# Changes to an antibody Fv against an HTH arsR-type domain-containing protein

The target was an HTH arsR-type domain-containing protein from the Terrabacteria group.

Target sequence: MDAFAALGEPRRREILRLVSAAELSVGEIARRFEVTRPAISQHLRVLKEAGLVTERRNGTKRLYRARPETIAELRAYLEAFWDDSLRSLKGAAEQEEQQRRTRHGRRHESH

Starting Fv, numbered sequentially along each chain: VH: QVQLVQSGAEVKKPGASVKVSCKASGYTFTDHYIHWVRQAPGQGLEWMGYIFPKDGETKYNEKFKGKATMTSDTSASTAYMELSSLRSDDTAVYYCARGQSKPHSLGYWGQGTTVTVSS VL: DIVMTQSPSTLSASVGDRVTITCKASQSGIIFLAWYQQKPGKAPKLLISDATTLQSGVPSRFSGSGSGTEFTLTISSLQPDDFATYFCQQDKDDSITFGQGTKLEIK

The two are predicted to dock like this:
Amino acid sequence: MDAFAALGEPRRREILRLVSAAELSVGEIARRFEVTRPAISQHLRVLKEAGLVTERRNGTKRLYRARPETIAELRAYLEAFWDDSLRSLKGAAEQEEQQRRTRHGRRHESH
Amino acid sequence: QVQLVQSGAEVKKPGASVKVSCKASGYTFTDHYIHWVRQAPGQGLEWMGYIFPKDGETKYNEKFKGKATMTSDTSASTAYMELSSLRSDDTAVYYCARGQSKPHSLGYWGQGTTVTVSS
Amino acid sequence: DIVMTQSPSTLSASVGDRVTITCKASQSGIIFLAWYQQKPGKAPKLLISDATTLQSGVPSRFSGSGSGTEFTLTISSLQPDDFATYFCQQDKDDSITFGQGTKLEIK
């Protein structure tokens, strides 16, 4: 399950934010959003299949928490996209400057 | 505006039962949990449990399992709590309450129903 | 069950005083913490949700702080209307418990 596809649903983003702060049961999450437990369980299954949450058993209860590794991977992906955009702009500017200097018969001297 | 209006005071003998009502208005009854909280004379607040009228799901504080039964009637927008096998230490004010924009805290309260159990 | 222990049980103070009421949890990880004010013969009134969020219509002299196991309600300048009993309340493991209460008396 693609993490971005799973986060397309606003409720799943709200759930992920909540379980990033604490480890919670289905009942606790359901009461936070005032929806039925089956509705929350379905969202958690999607989030778990996408690797965004982990499940831990505590007696008869299942507890859910955001998986920090997957959150870090998403952040790194977004940061890399941002860095790639800045690097592309820098490269275009440098290429423009080099072409301007070549037309005047000079190459850029040492940095 | 949100209102929770409870049934009137009750005086009961030991061994009897009582059913307290909580009529909700000003919102969609099935969209919110209803909690029950008791307060014995001169004592603090004690959570008894909740019902979610949308699907009838209940959760009881373990202390009140077998003592309290929570139900709702969605056609009447009313929640109920029945106390069975009353004893003198069941004498208390019983509140219904609902969350508001910050669930897990109780922003709307009924006026309370005094139940007195005496011989 | 999580036990919420309030201190002090009774607090006497004068109008204008800064007062603090403490609520200590028997377990860590509390994120849903609320404070209530109750006057004799009345239902509790919600003051603060999620430990720090002031409810609409509650005077700004009330504030909440804390996390984990220890939480504080502060009244920055006590007013006559603040004479009441105060309760903290947690909601963890789909189970609500209240503190035993703090009676605030105006000298």

All structures and binding effects were predicted computationally rather than measured.

## Round 1

With VH Y33L, VL D93E and VL D94E, predicted binding was stronger, and this variant became the working design. VH Leu33 kept tyrosine's packing against target Arg31 but lost its hydrogen bond to the Val35 backbone. VL Glu93 drew away from target Glu28, possibly easing repulsion, while VL Glu94 traded salt bridges to target Arg31 and Arg37 for contact with Glu28. No single change could be credited.

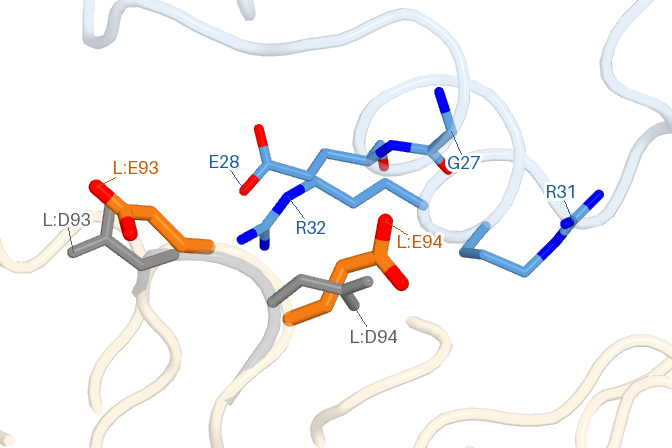
VL D94E and D93E near target Gly27, Glu28, Arg31 and Arg32, with the old binder laid onto the new pose (old side chains gray, new orange, target blue). Throughout, dashed lines are the polar contacts of just the one model drawn; the text goes by what most predictions agree on, which may be fewer bonds.

## Round 2

VH D55E, in CDR-H2, made the modelled interaction much weaker. Aspartate had formed a salt bridge with target Arg31, whereas the variant could not be placed reliably. Since charge was conserved, the extra length may have fitted poorly in this background.

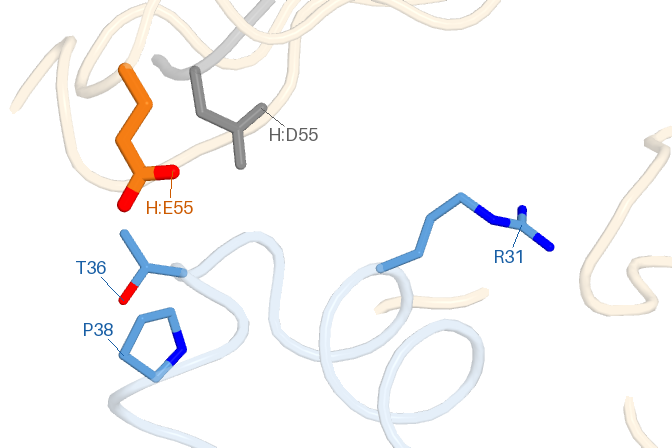
VH D55E near target Arg31, Thr36 and Pro38.

## Round 3

Reverting one CDR-L3 residue, VL E93D, left predicted binding about the same and was not kept. Where glutamate had only grazed the target, aspartate made a backbone hydrogen bond to target Glu28 but brought like charges together. These effects may have cancelled.

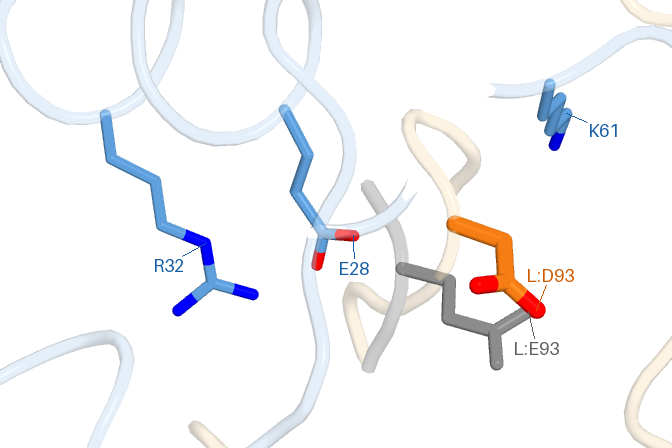
VL E93D near target Glu28, Arg32 and Lys61.

## Round 4

The variant carrying VH D31A, VL I31L and VL D91S was expected to be a far weaker binder, and it gave no dependable complex. VH Asp31 had scarcely reached target Glu34, and VL Ile31 had rested against target Ala22. Losing the salt bridge from VL Asp91 to target Arg32 was a plausible cause, though it was never isolated.

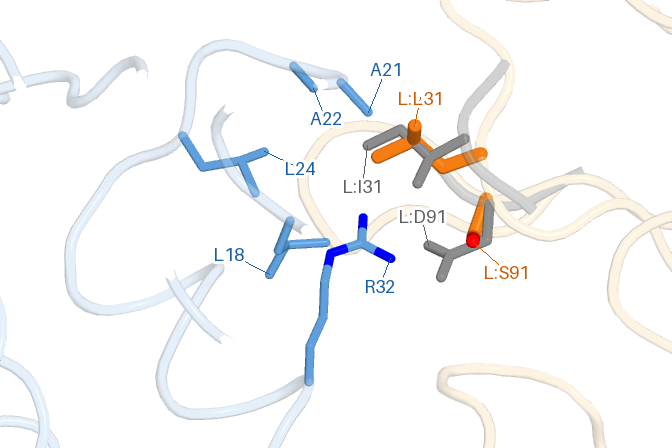
VL I31L and D91S, laid onto the earlier pose, near target Leu18, Ala21, Ala22, Leu24 and Arg32.

## Round 5

After VL E94D, the modelled interaction was essentially unchanged, so the working design stood. The shorter acid still lay against target Glu28 but lost the hydrogen bond to its backbone. A new salt bridge from VH Lys59 to that glutamate may have compensated.

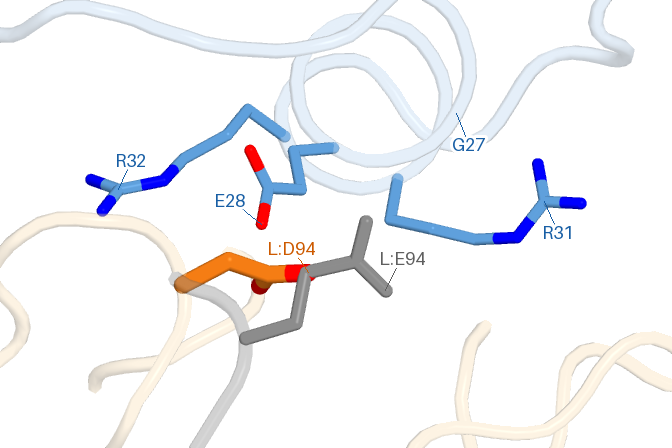
VL E94D near target Gly27, Glu28, Arg31 and Arg32.

## Round 6

Together, VH L33F, VL I31V and VL E93Y made predicted binding much weaker. VH Leu33 had contacted target Arg31 and Glu34, VL Ile31 had met target Ala22, and VL Glu93 had been peripheral. With no trustworthy pose for the variant, the contacts did not explain the loss.

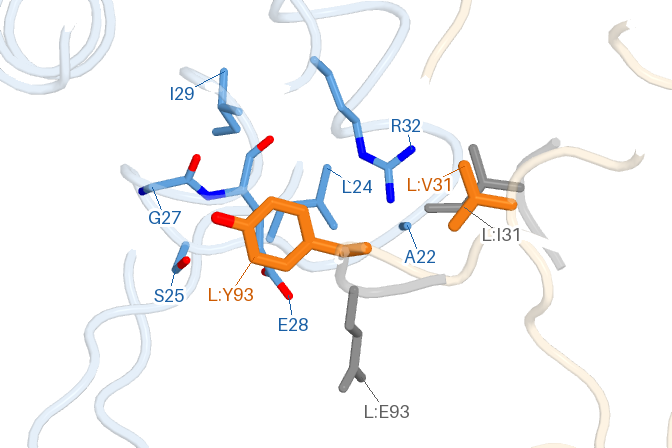
VL E93Y and I31V, laid onto the earlier pose, near target Ala22, Leu24, Glu28 and Arg32.

## Round 7

Combining VH D55E, VL E93S and VL E94D gave a far weaker modelled interaction and no reliable placement. Both VL residues had lain beside target Glu28. Because VL E94D alone had been neutral and VH D55E alone very damaging, disturbing the bridge from VH Asp55 to target Arg31 was a likely contributor.

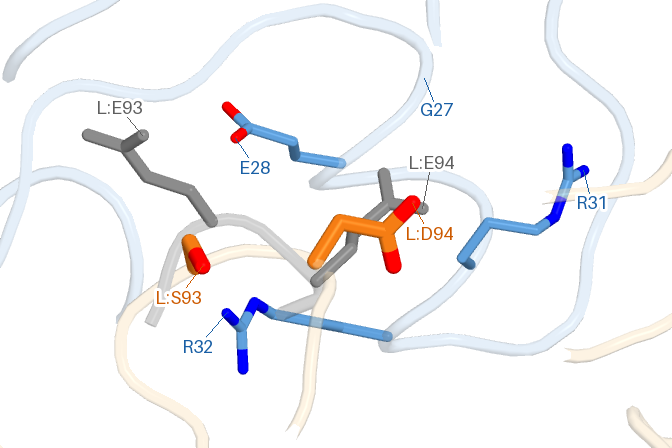
VL E94D and E93S, laid onto the earlier pose, near target Gly27, Glu28, Arg31 and Arg32.

## Round 8

With VH L33Y, VH E57A, VL Q55H and VL E94D, the Fv was expected to be a stronger binder and became the working design. The pose shifted. Restored VH Tyr33 lay against target Ala30, Arg31 and Glu34 and regained the hydrogen bond to the Val35 backbone, which leucine's side chain could not make.

VH Ala57 gave up salt bridges to target Arg31 and Arg37, and VL Asp94 took them over, leaving target Glu28. VL residue 55 made no consistent contact before or after. Since VL E94D alone had been neutral, the gain probably depended on one or more of its companions.

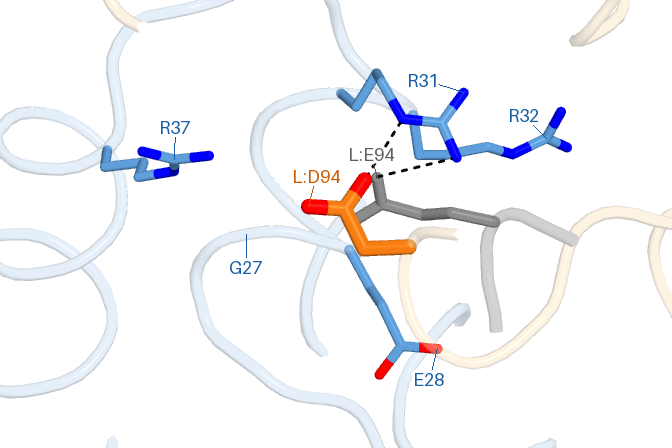
VL E94D near target Gly27, Glu28, Arg31, Arg32 and Arg37.

## Round 9

Predicted binding was much weaker with VH K59Q, VH S101Q and VL D94H, and no convincing complex emerged. Removing the VH Lys59 charge near target Lys61 might have eased repulsion. However, VL His94 lacked the charge that had paired with target Arg31 and Arg37, and VH Gln101 may have crowded target Phe33 and Glu34, where serine had fitted.

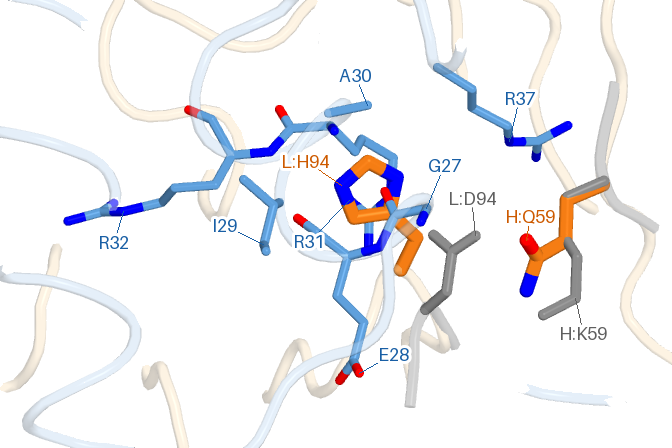
VL D94H and VH K59Q, laid onto the earlier pose, near target Gly27, Glu28, Arg31 and Arg37.

## Round 10

VH Y33V, VH D55N and VL D94R greatly weakened the modelled interaction, leaving the pose uncertain. VL Arg94 put a positive charge where aspartate had bridged target Arg31 and Arg37, probably causing repulsion. Losing the VH Tyr33 ring, or altering VH Asp55 against target Thr36, could also have contributed.

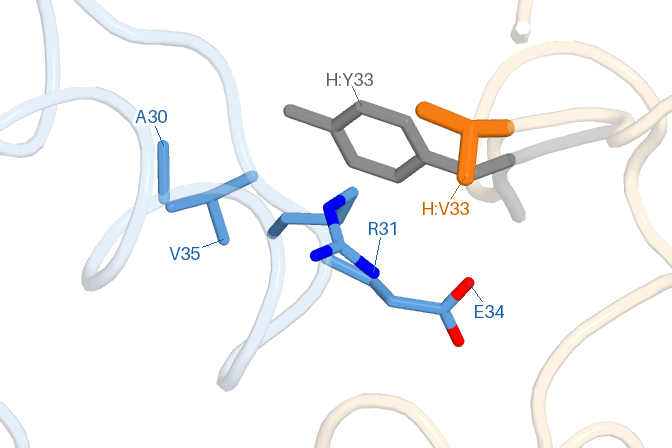
VH Y33V, laid onto the earlier pose, near target Ala30, Arg31, Glu34 and Val35.

## Round 11

A variant with VH D31Y, VH Y33Q, VH S101D and VL E93N was expected to be a much weaker binder. It could not be positioned with confidence. All three VH positions had bordered target Glu34, and VL Glu93 had made a backbone hydrogen bond to target Glu28. Lost aromatic packing and a new acid beside target Glu34 were possible causes.

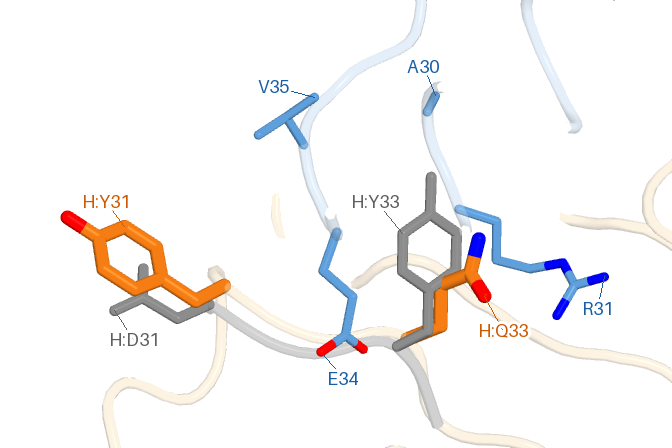
VH Y33Q and D31Y, laid onto the earlier pose, near target Ala30, Arg31, Glu34 and Val35.

## Round 12

With VH D55E, VH H104S and VL E93S, predicted binding was weaker, and the working design was retained. This time VH Glu55 was accommodated, keeping contact with target Thr36 and bridging to Arg37, although VL Asp94 lost its own bridge to that arginine. VH Ser104 still met target Arg32, while VL Ser93 lost the backbone hydrogen bond to target Glu28. The new contacts apparently did not offset the losses.

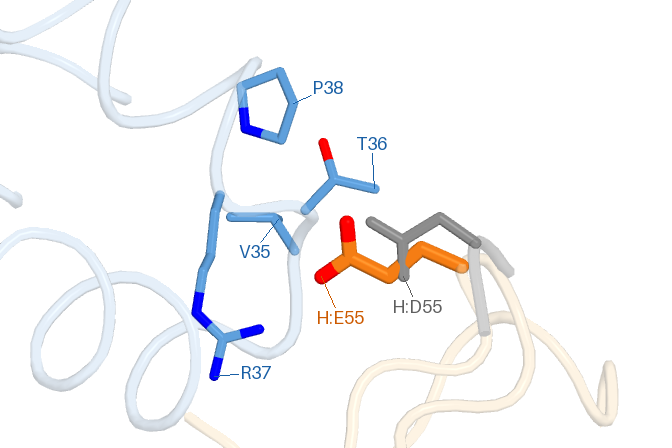
VH D55E near target Val35, Thr36, Arg37 and Pro38.

## Round 13

VH H104Y, in CDR-H3, made the modelled interaction stronger and was carried forward. Histidine had packed against target Arg32 alone, whereas tyrosine spanned Arg31, Arg32 and Glu34. Aromatic rings suit arginine's long, flat-ended side chain, and the broader packing probably outweighed the loss of backbone hydrogen bonds from VH Gln100 and Ser101 to target Glu34. VL Phe32 also gained contact with target Leu24.

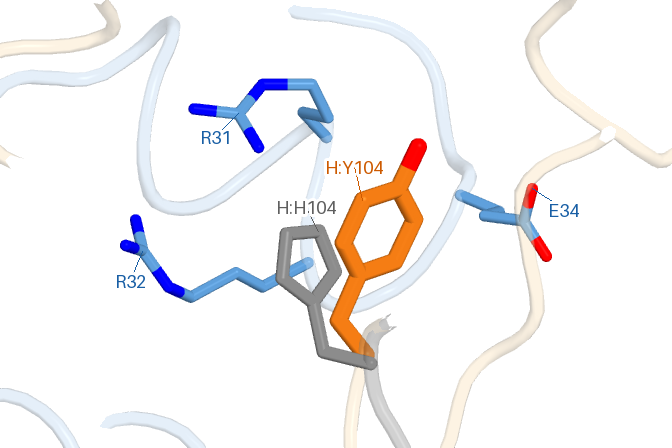
VH H104Y near target Arg31, Arg32 and Glu34.

## Round 14

Predicted binding became far weaker after VH F52T in CDR-H2. Phenylalanine had covered target Glu34, Val35 and Thr36, but threonine only brushed Thr36, and the pose moved. The smaller side chain seemed unable to span this loop.

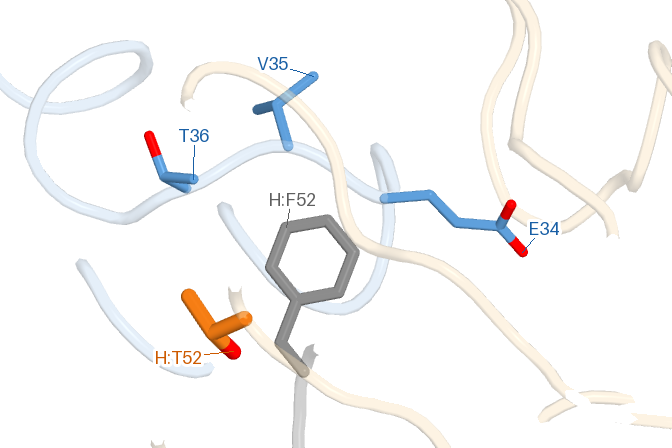
VH F52T near target Glu34, Val35 and Thr36.

## Round 15

VH F52D was expected to give a much weaker binder, and it yielded no credible pose. Aspartate removed the same ring and may also have repelled target Glu34. Both replacements suggested a need for broad nonpolar packing here.

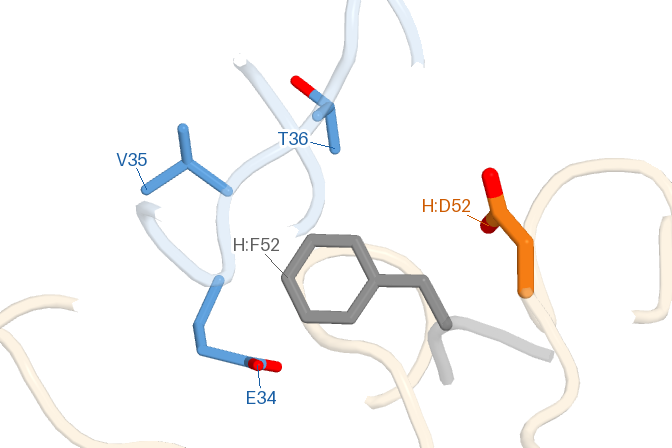
VH F52D near target Glu34, Val35 and Thr36.

## The final design and the target's preferences

The best design came from round 13: VH: QVQLVQSGAEVKKPGASVKVSCKASGYTFTDHYIHWVRQAPGQGLEWMGYIFPKDGATKYNEKFKGKATMTSDTSASTAYMELSSLRSDDTAVYYCARGQSKPYSLGYWGQGTTVTVSS VL: DIVMTQSPSTLSASVGDRVTITCKASQSGIIFLAWYQQKPGKAPKLLISDATTLHSGVPSRFSGSGSGTEFTLTISSLQPDDFATYFCQQDKEDSITFGQGTKLEIK

It differed from the start by VH E57A, VH H104Y, VL Q55H and VL D93E. Its predicted binding was far stronger than that of the starting Fv, although confidence in the interface was moderate.

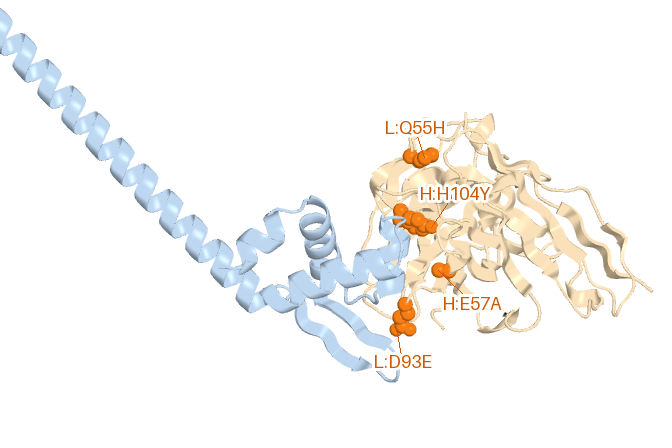
The final complex, with the target pale blue, the binder pale orange and side chains differing from the start as orange spheres.

The predictions favored aromatic side chains over the target stretch from Ala30 to Thr36: VH Tyr33, Phe52 and Tyr104. Single changes supported the last two, while the evidence for VH Tyr33 came from combinations, and leucine had also served there. They also favored acids facing the target's arginines, with VL Asp91 finally bridging target Arg31 and Arg32, and VL Asp94 bridging target Arg31. VL Ile31 and Phe32 supplied nonpolar cover for target Leu18, Ala21, Ala22 and Leu24, and VL position 93 accepted either acid.

The clearest changes to avoid were small polar or acidic replacements of VH Phe52. Lengthening VH Asp55 to glutamate accompanied weaker predicted binding every time. So did removing the negative charge at VL 91 or 94, although that was tested only alongside other changes.